# Reshaping a minibinder for YjhB, one side chain or two at a time

The target was ADP-ribose pyrophosphatase YjhB, a NUDIX family protein from Actinomycetes.

Target sequence: MTTPEPFRPHVGVHLILVEAGKVLLLLRANTGFADGSWSVPGGCLDAGETLPEGAAREAREELGIVIDPADLTFAGLCHHADPDGQARIGVFFAATRWAGEPVNAEPTKCDKIDWFGLDDLPDDVVAYIRTGIDAFRRNETFTLDGWQDRRAA

Starting minibinder: SGLEEEAGRAFVERVDARGFPEPLREALRREIVLEFARKVREVVPDPEERRALFRLFLRQRAARAMGPGDPEGERAVEAIIEAFRPYLQ

Predicted complex (target, then binder):
């Protein structure tokens, strides 16, 4: 078999939940990736769901809130590479309304949740998440992160 | 809509009539609870997930009003879950 399999990047869905000029962040723990850094709610897209459905599902799982997928607004895409050369497609959605009040619903993988000013994020935000939030603030819908040292062969 | 009316009457019978403490009655007013239940039913297709989300919502509000694990809060949560059981299945 000489035909290579198609490259299959992971697709992540990410939520920029906005209330009173602040964004909700969660402090990662015991996930195996960027633990001890702040991120937004989100995770990998599952088989059989649309991107907005996946984002809404992650909100239920991580925060116990219910977001109608129709209330999600596309907020941008970050195509990011980690240091190992693996690339991921991070799709960001924004929301300003939901049912319920956010709680830390996955405490084994999140130390706490808290609200931060969109212009005053903590220093220890996951890099591509910061890129996605900053792009949302500037109305930039496509970004790259982590590609500056890679060269095409 | 018939299931919503049934849940509302069950709430009156199981919750309003019980005379729960004022902070708890305020935190778990029928309007607040029903609004959340409607959204859960509308957006979440799986009945088990519906009930889990509903319980989490109710417990969070009860705990803020009465403290975590308060017996009156727990009784109110269970009464509301029972009132809404047909609506959320």
């Amino acid at each position: 078999m000489t035909t290579p399999e198609p490259f299959r990047p992971h697709v992540g869905v990410h939520l920029i939940l906005v209330e009173a000029g602040k964004v909700l962040l969660l402090l990662r723990a015991n996930t195996g990736f960027a633990d001890g850094s702040w991120s937004v709610p989100g995770g990998c897209l599952d088989a059989g769901e649309t991107l907005p459905e996946g984002a809404a599902r992650e909100a239920r799982e991580e925060l116990g809130i219910v977001i109608d997928p129709a209330d999600l607004t596309f907020a941008g895409l970050c195509h990011h590479a980690d240091p190992d050369g693996q690339a991921r497609i991070g799709v960001f959605f924004a929301a300003t309304r939901w049912a319920g009040e956010p709680v830390n619903a996955e405490p084994t993988k999140c130390d706490k949740i808290d609200w931060f000013g969109l212009d005053d994020l903590p220093d220890d935000v996951v890099a591509y998440i910061r890129t996605g939030i900053d792009a949302f603030r500037r109305n930039e819908t496509f970004t790259l992160d982590g590609w500056q040292d890679r060269r095409a062969a | 809509s018939g299931l919503e009316e049934e849940a509302g009457r069950a709430f009156v019978e199981r919750v309003d009539a019980r005379g729960f403490p004022e902070p708890l009655r305020e935190a778990l007013r029928r309007e607040i609870v029903l609004e959340f239940a409607r959204k859960v039913r509308e957006v979440v297709p799986d009945p088990e997930e519906r009930r889990a989300l509903f319980r989490l919502f109710l417990r969070q509000r009860a705990a803020r009003a009465m403290g975590p694990g308060d017996p009156e809060g727990e009784r109110a949560v269970e009464a509301i879950i029972e009132a809404f059981r047909p609506y959320l299945q």

Every structure and binding outcome here was computed, and none was measured.

## Helix 3 and the target's Val66 loop

The first mutant was Val43Met, on helix 3 of the binder, where the valine lay against the target's Val66 and Asp68. It was predicted to be a comparable hit to the starting design, which remained the baseline. Methionine touched the same residues, suggesting that there was room for a longer side chain but little to gain from it.

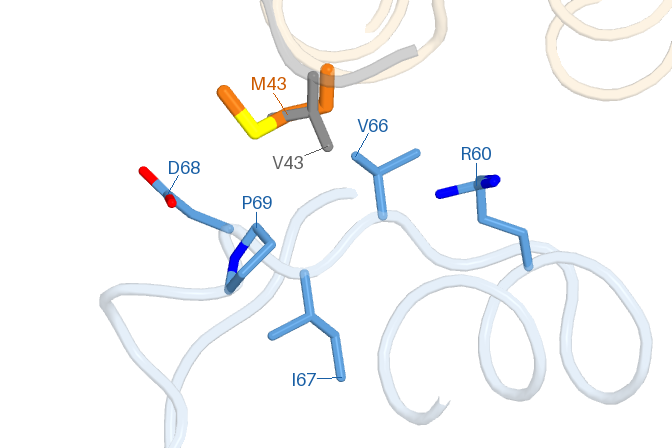
Val43Met near the target's Val66 and Asp68, with the old side chain in gray, the new one in orange and target residues in blue. In every panel, a dashed line is a polar contact in that particular model; the description keeps to bonds found in a majority of the models.

Lys39Glu reversed the charge of a binder residue that rested on the target's Val66 and Ala99. I'd call it a heavy loser for predicted binding, and it was dropped. The mutant could not be placed on the target with confidence. Binder Glu42 already sat close to the target's Asp68, so another acid may have put too much negative charge in one place.

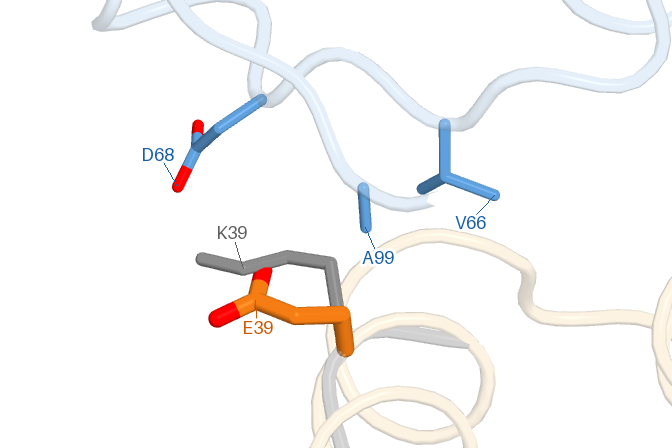
Lys39Glu laid onto the earlier design's pose, with the target's Val66, Asp68 and Ala99.

## Helix 4 and the target's charged residues

Leu53Ile/Ala83Thr changed a helix 4 leucine that touched the target's Arg60 and Gly64, along with a helix 5 alanine that had no lasting target contact. With the pair introduced, predicted affinity fell, and neither swap was kept. Ile53 retained the leucine's partners and added the target's Val66, while Thr83 stayed off the interface. Binder Glu42 no longer sat near target Asp68, but binder Arg61 lost its salt bridge to target Glu101. That loss may have outweighed the gains, though neither swap can be singled out.

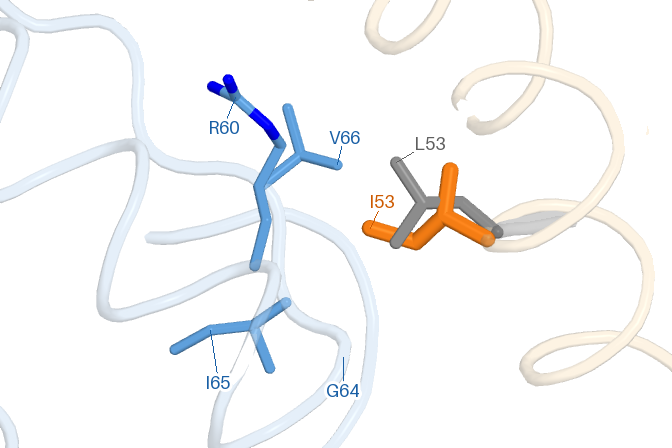
Leu53Ile beside the target's Arg60, Gly64 and Val66.

Arg61Phe put an aromatic ring in place of the binder arginine that paired with the target's Glu101. Modelled binding deteriorated, so the arginine stayed. Phenylalanine only grazed Glu101, although binder Gln60 picked up a hydrogen bond to that residue's backbone. The new bond was probably too little compensation for losing a pair of opposite charges.

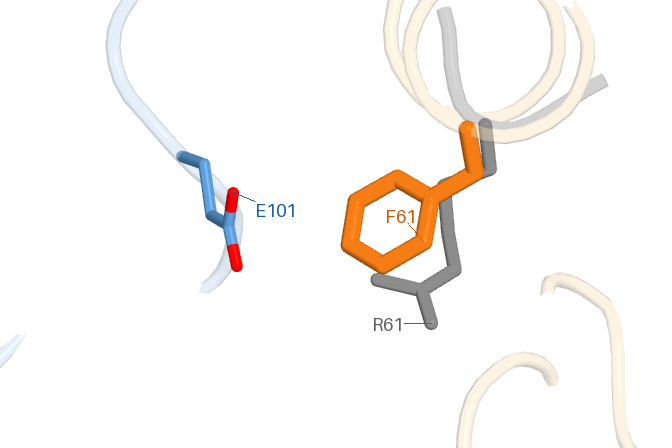
Arg61Phe next to the target's Glu101.

Glu42Arg/Gln60His replaced both the helix 3 acid near the target's Asp68 and the helix 4 glutamine lying on the target's Val103. This form was predicted to grip the target more tightly, and it became the baseline. Arg42 made only marginal contact with Asp68, but the like charges were gone. His60 kept the Val103 contact, leaned on the target's Glu101 and formed a hydrogen bond with it. Less repulsion, the added bond or both could account for the gain.

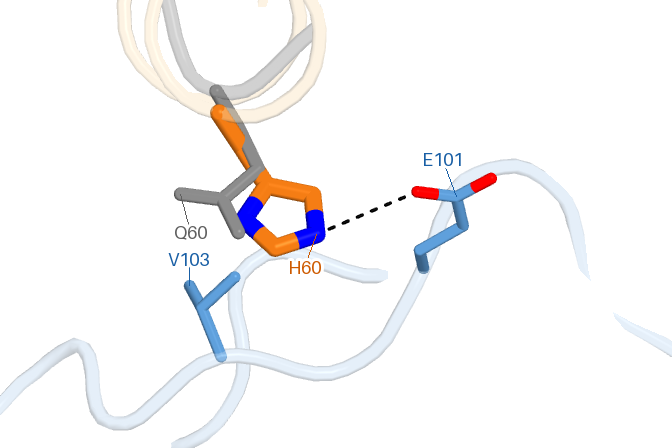
Gln60His with the target's Glu101 and Val103.

## Side chains facing the target's two loops

Phe36Leu/Val44Glu altered a helix 3 ring that covered the target's Val66, Ala99 and Gly100, plus a binder loop valine that touched the target's Arg60. The computed association deteriorated sharply, and the pair was discarded. No reliable bound arrangement emerged. Leucine may have covered the patch less well than the broad ring, or glutamate may have been a poor substitute for a small nonpolar contact, even beside an arginine.

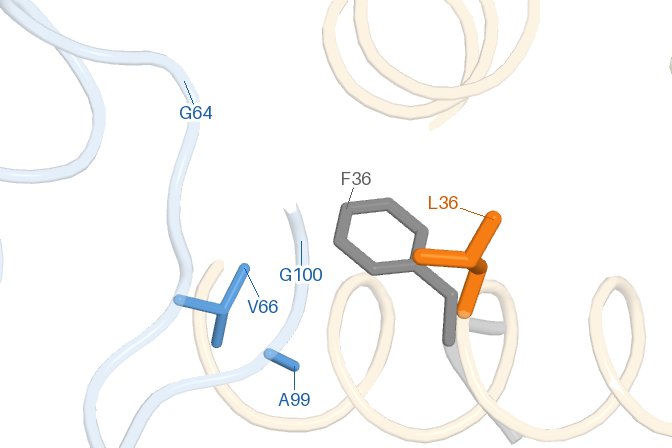
Phe36Leu superimposed on the earlier design's pose, with the target's Val66, Ala99 and Gly100.

Arg61Trp returned to the binder arginine that formed a salt bridge with the target's Glu101. The result was a far weaker predicted hit than the baseline and went no further. Tryptophan did lie against Glu101, but the salt bridge vanished, as did the hydrogen bond from binder His60. Together with Arg61Phe, this suggested that the acid was better served by a positive charge than by aromatic surface.

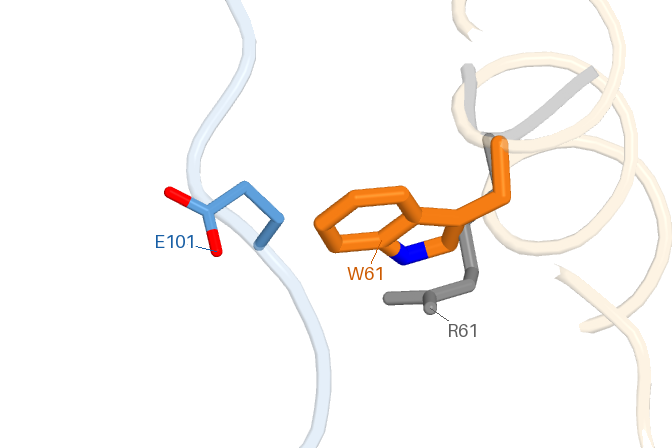
Arg61Trp beside the target's Glu101.

Val44Trp enlarged the binder loop residue that sat against the target's Arg60. On the prediction, I'd call it a loser by a wide margin, and valine was retained. The mutant's position on the target was too uncertain to read contacts from. A plausible explanation is that the bulky indole did not fit a space suited to valine.

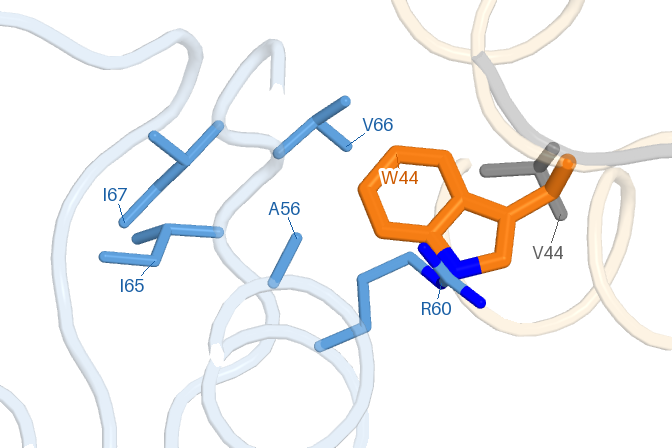
Val44Trp laid onto the earlier design's pose, among the target's Ala56, Arg60, Ile65, Val66 and Ile67.

Phe57Gln exchanged a helix 4 ring, which rested on the target's Gly100, for a polar amide. With this swap, predicted affinity rose, and the mutant became the baseline. Gln57 still touched Gly100 and also formed hydrogen bonds to the backbone of the target's Gly64 and Glu101, while binder Val44 regained contact with target Val66. An amide can both donate and accept hydrogen bonds, so it probably helped by tying into backbone groups on both loops, which a phenyl ring could not do.

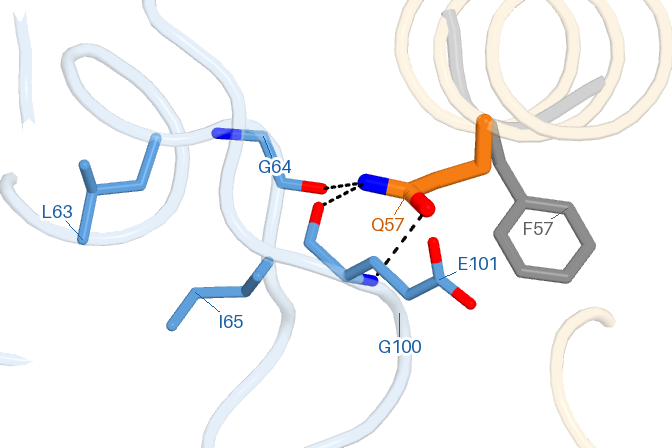
Phe57Gln among the target's Gly64, Gly100 and Glu101.

## Beyond the contact surface

Arg29Val changed a binder loop residue that made no consistent contact with the target. Computed binding deteriorated, and the swap was left behind. Valine made no such contact either, so the interface contacts did not explain the result.

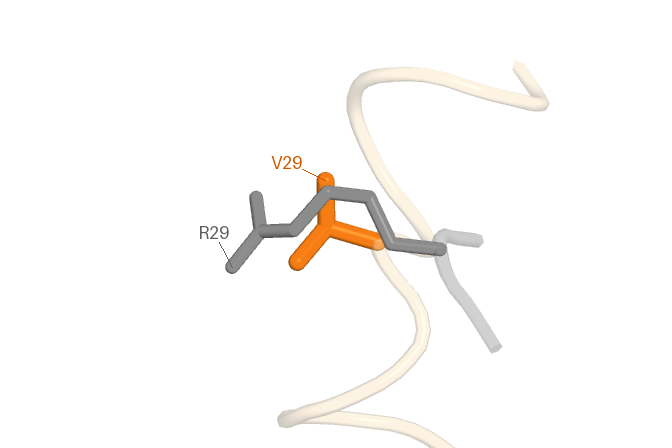
Arg29Val, with no target residue close enough to draw.

Glu72Asp shortened an acidic side chain on the binder's helix 5, also off the interface. This form was expected to grip about as tightly as the baseline, which was left unchanged. Aspartate preserved the charge and likewise found no target partner, which fits a neutral result.

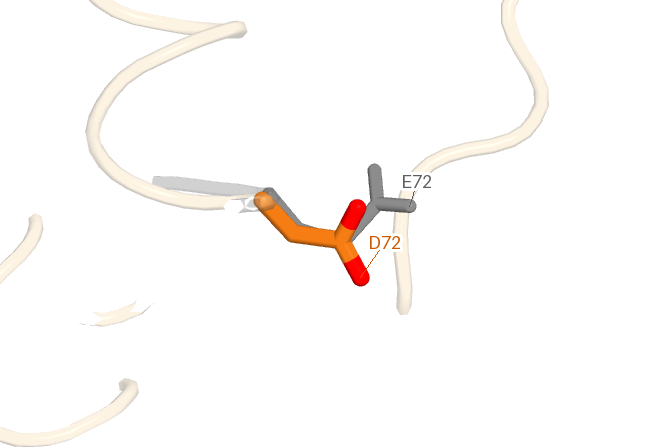
Glu72Asp, with no target residue within drawing range.

## Across the face of helices 3 and 4

Lys39Glu/Arg59Glu made two basic binder residues acidic. Lys39 lay on the target's Val66 and Ala99, whereas Arg59 had no regular target partner. With the pair in place, the modelled association improved, and both swaps joined the baseline. Glu39 kept only the Ala99 contact and Glu59 remained off the interface, so their contacts offered no clear reason for the gain.

Lys39Glu alone had been very damaging in the starting design's prediction. Now, however, binder position 42 held an arginine, which in this mutant formed a salt bridge with the target's Asp68 and may have made a nearby acid acceptable. Arg59Glu could also have contributed, so neither swap can take the credit alone.

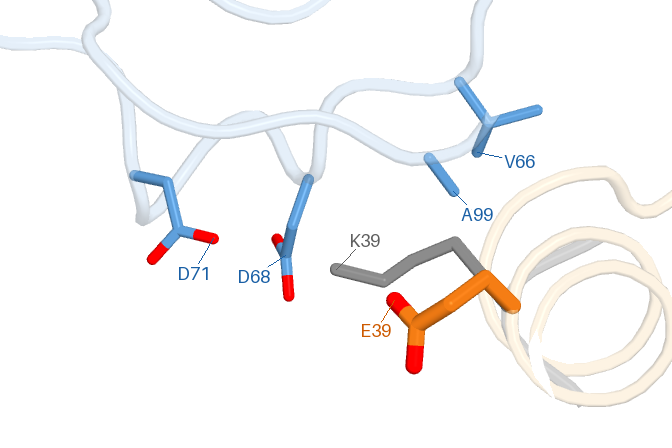
Lys39Glu near the target's Val66, Asp68, Asp71 and Ala99.

Leu53Gly removed the helix 4 side chain that reached the target's Arg60 and Gly64. The mutant was a much weaker predicted hit than the baseline and was set aside. Glycine had no sustained contact with the target, and binder Glu49 stopped nestling against Arg60. Losing the leucine probably left a gap, and glycine's flexibility may also have loosened the helix.

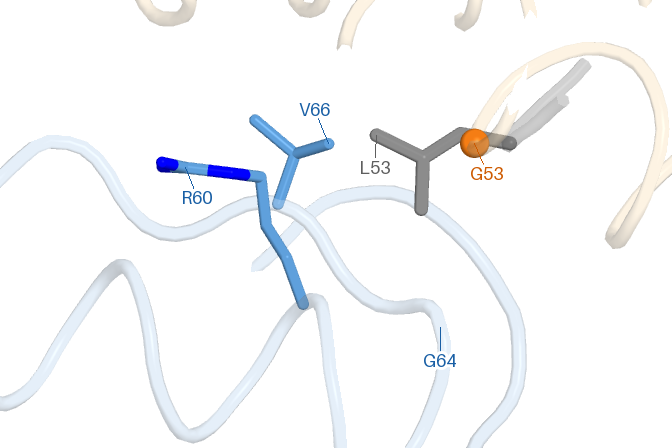
Leu53Gly opposite the target's Arg60, Gly64 and Val66.

Phe36Lys/Arg42Ile replaced the binder's ring over the target's Val66, Ala99 and Gly100, together with its arginine paired to the target's Asp68. I'd call this a major loser for computed binding, and the baseline stood. There was no trustworthy model of the bound state. Putting a charge on a nonpolar patch and removing an acid's partner could each have hurt, but their effects could not be separated.

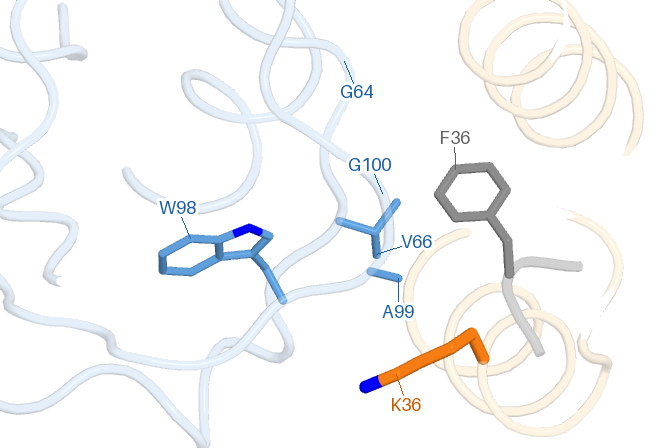
Phe36Lys with the target's Val66, Trp98, Ala99 and Gly100.

Arg42Lys/Leu56Pro changed that same binder arginine and a helix 4 leucine that touched the target's Val103. With these introduced, predicted affinity fell, and neither was carried forward. Lys42 preserved the salt bridge to target Asp68, but Pro56 lost hold of the target, and binder Val44 slipped off target Val66. Proline tends to disrupt helices and was the likelier culprit, although it was never tested alone.

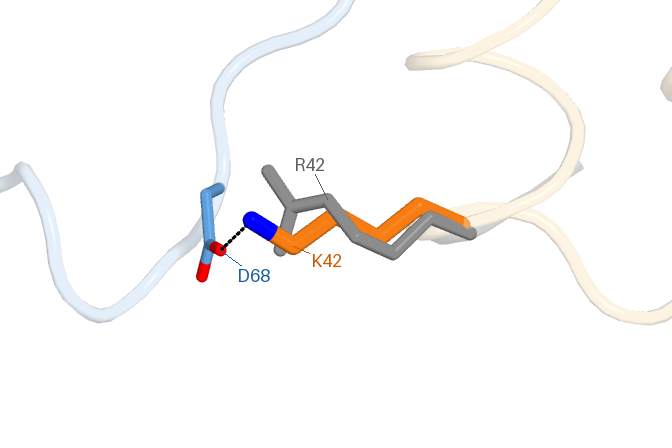
Arg42Lys beside the target's Asp68.

Phe36Pro was a single swap of the binder ring that spanned the target's Val66, Ala99 and Gly100. Predicted binding deteriorated greatly, and phenylalanine stayed. Proline merely brushed Ala99, binder Glu39 lost its own contact with that residue, and binder Arg61 lost its salt bridge to target Glu101. The missing ring and a possible distortion of helix 3 may together have unsettled the wider interface.

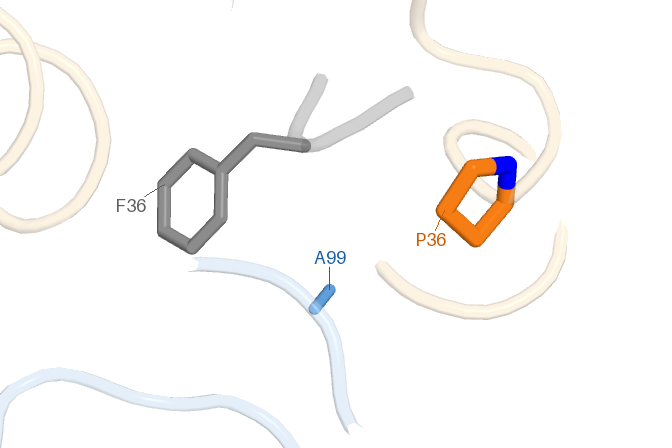
Pro36 and the original Phe36 near the target's Ala99, with the old binder laid onto the Phe36Pro pose.

## What YjhB wants from a binder

The best design was Lys39Glu/Glu42Arg/Phe57Gln/Arg59Glu/Gln60His. It was predicted to bind far better than the start, with a confidently modelled interface.

Final sequence: SGLEEEAGRAFVERVDARGFPEPLREALRREIVLEFAREVRRVVPDPEERRALFRLQLEHRAARAMGPGDPEGERAVEAIIEAFRPYLQ

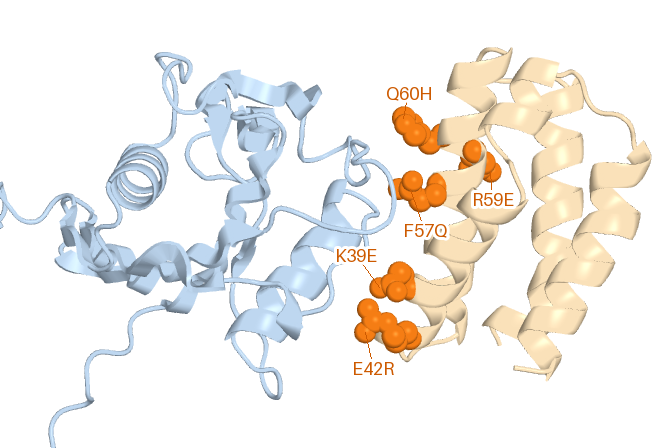
The whole final complex, with the target in pale blue, the binder in pale orange and the side chains that differ from the start as orange spheres.

The predictions favored a nonpolar contact surface built from well-fitted side chains. Binder Phe36 covered the target's Val66, Ala99 and Gly100, and every mutant that replaced it fared far worse. Binder Val43 and Val44 lay along the target's Val66, with methionine tolerated at 43 but tryptophan strongly disfavored at 44. Binder Leu53 met the target's Arg60 and Gly64, and Leu56 met the target's Val103.

They also favored matching the target's polar groups. Glutamine at binder position 57, bonded to the backbone of both target loops, was the only single swap to improve predicted binding. The target's Glu101 took a hydrogen bond from binder His60 and salt bridges from binder Arg61 and Arg64. Binder Arg42 paired with target Asp68, and binder Glu49 with target Arg60, though the binder's Glu49 and Arg64 were never varied.

The predictions argued against aromatic rings at binder position 61, glycine or proline at the helical contact positions tested, and acids at both 39 and 42 near the target's Asp68. Glu39 did appear in the best design, alongside Arg42, which suggests judging each charge together with its neighbors.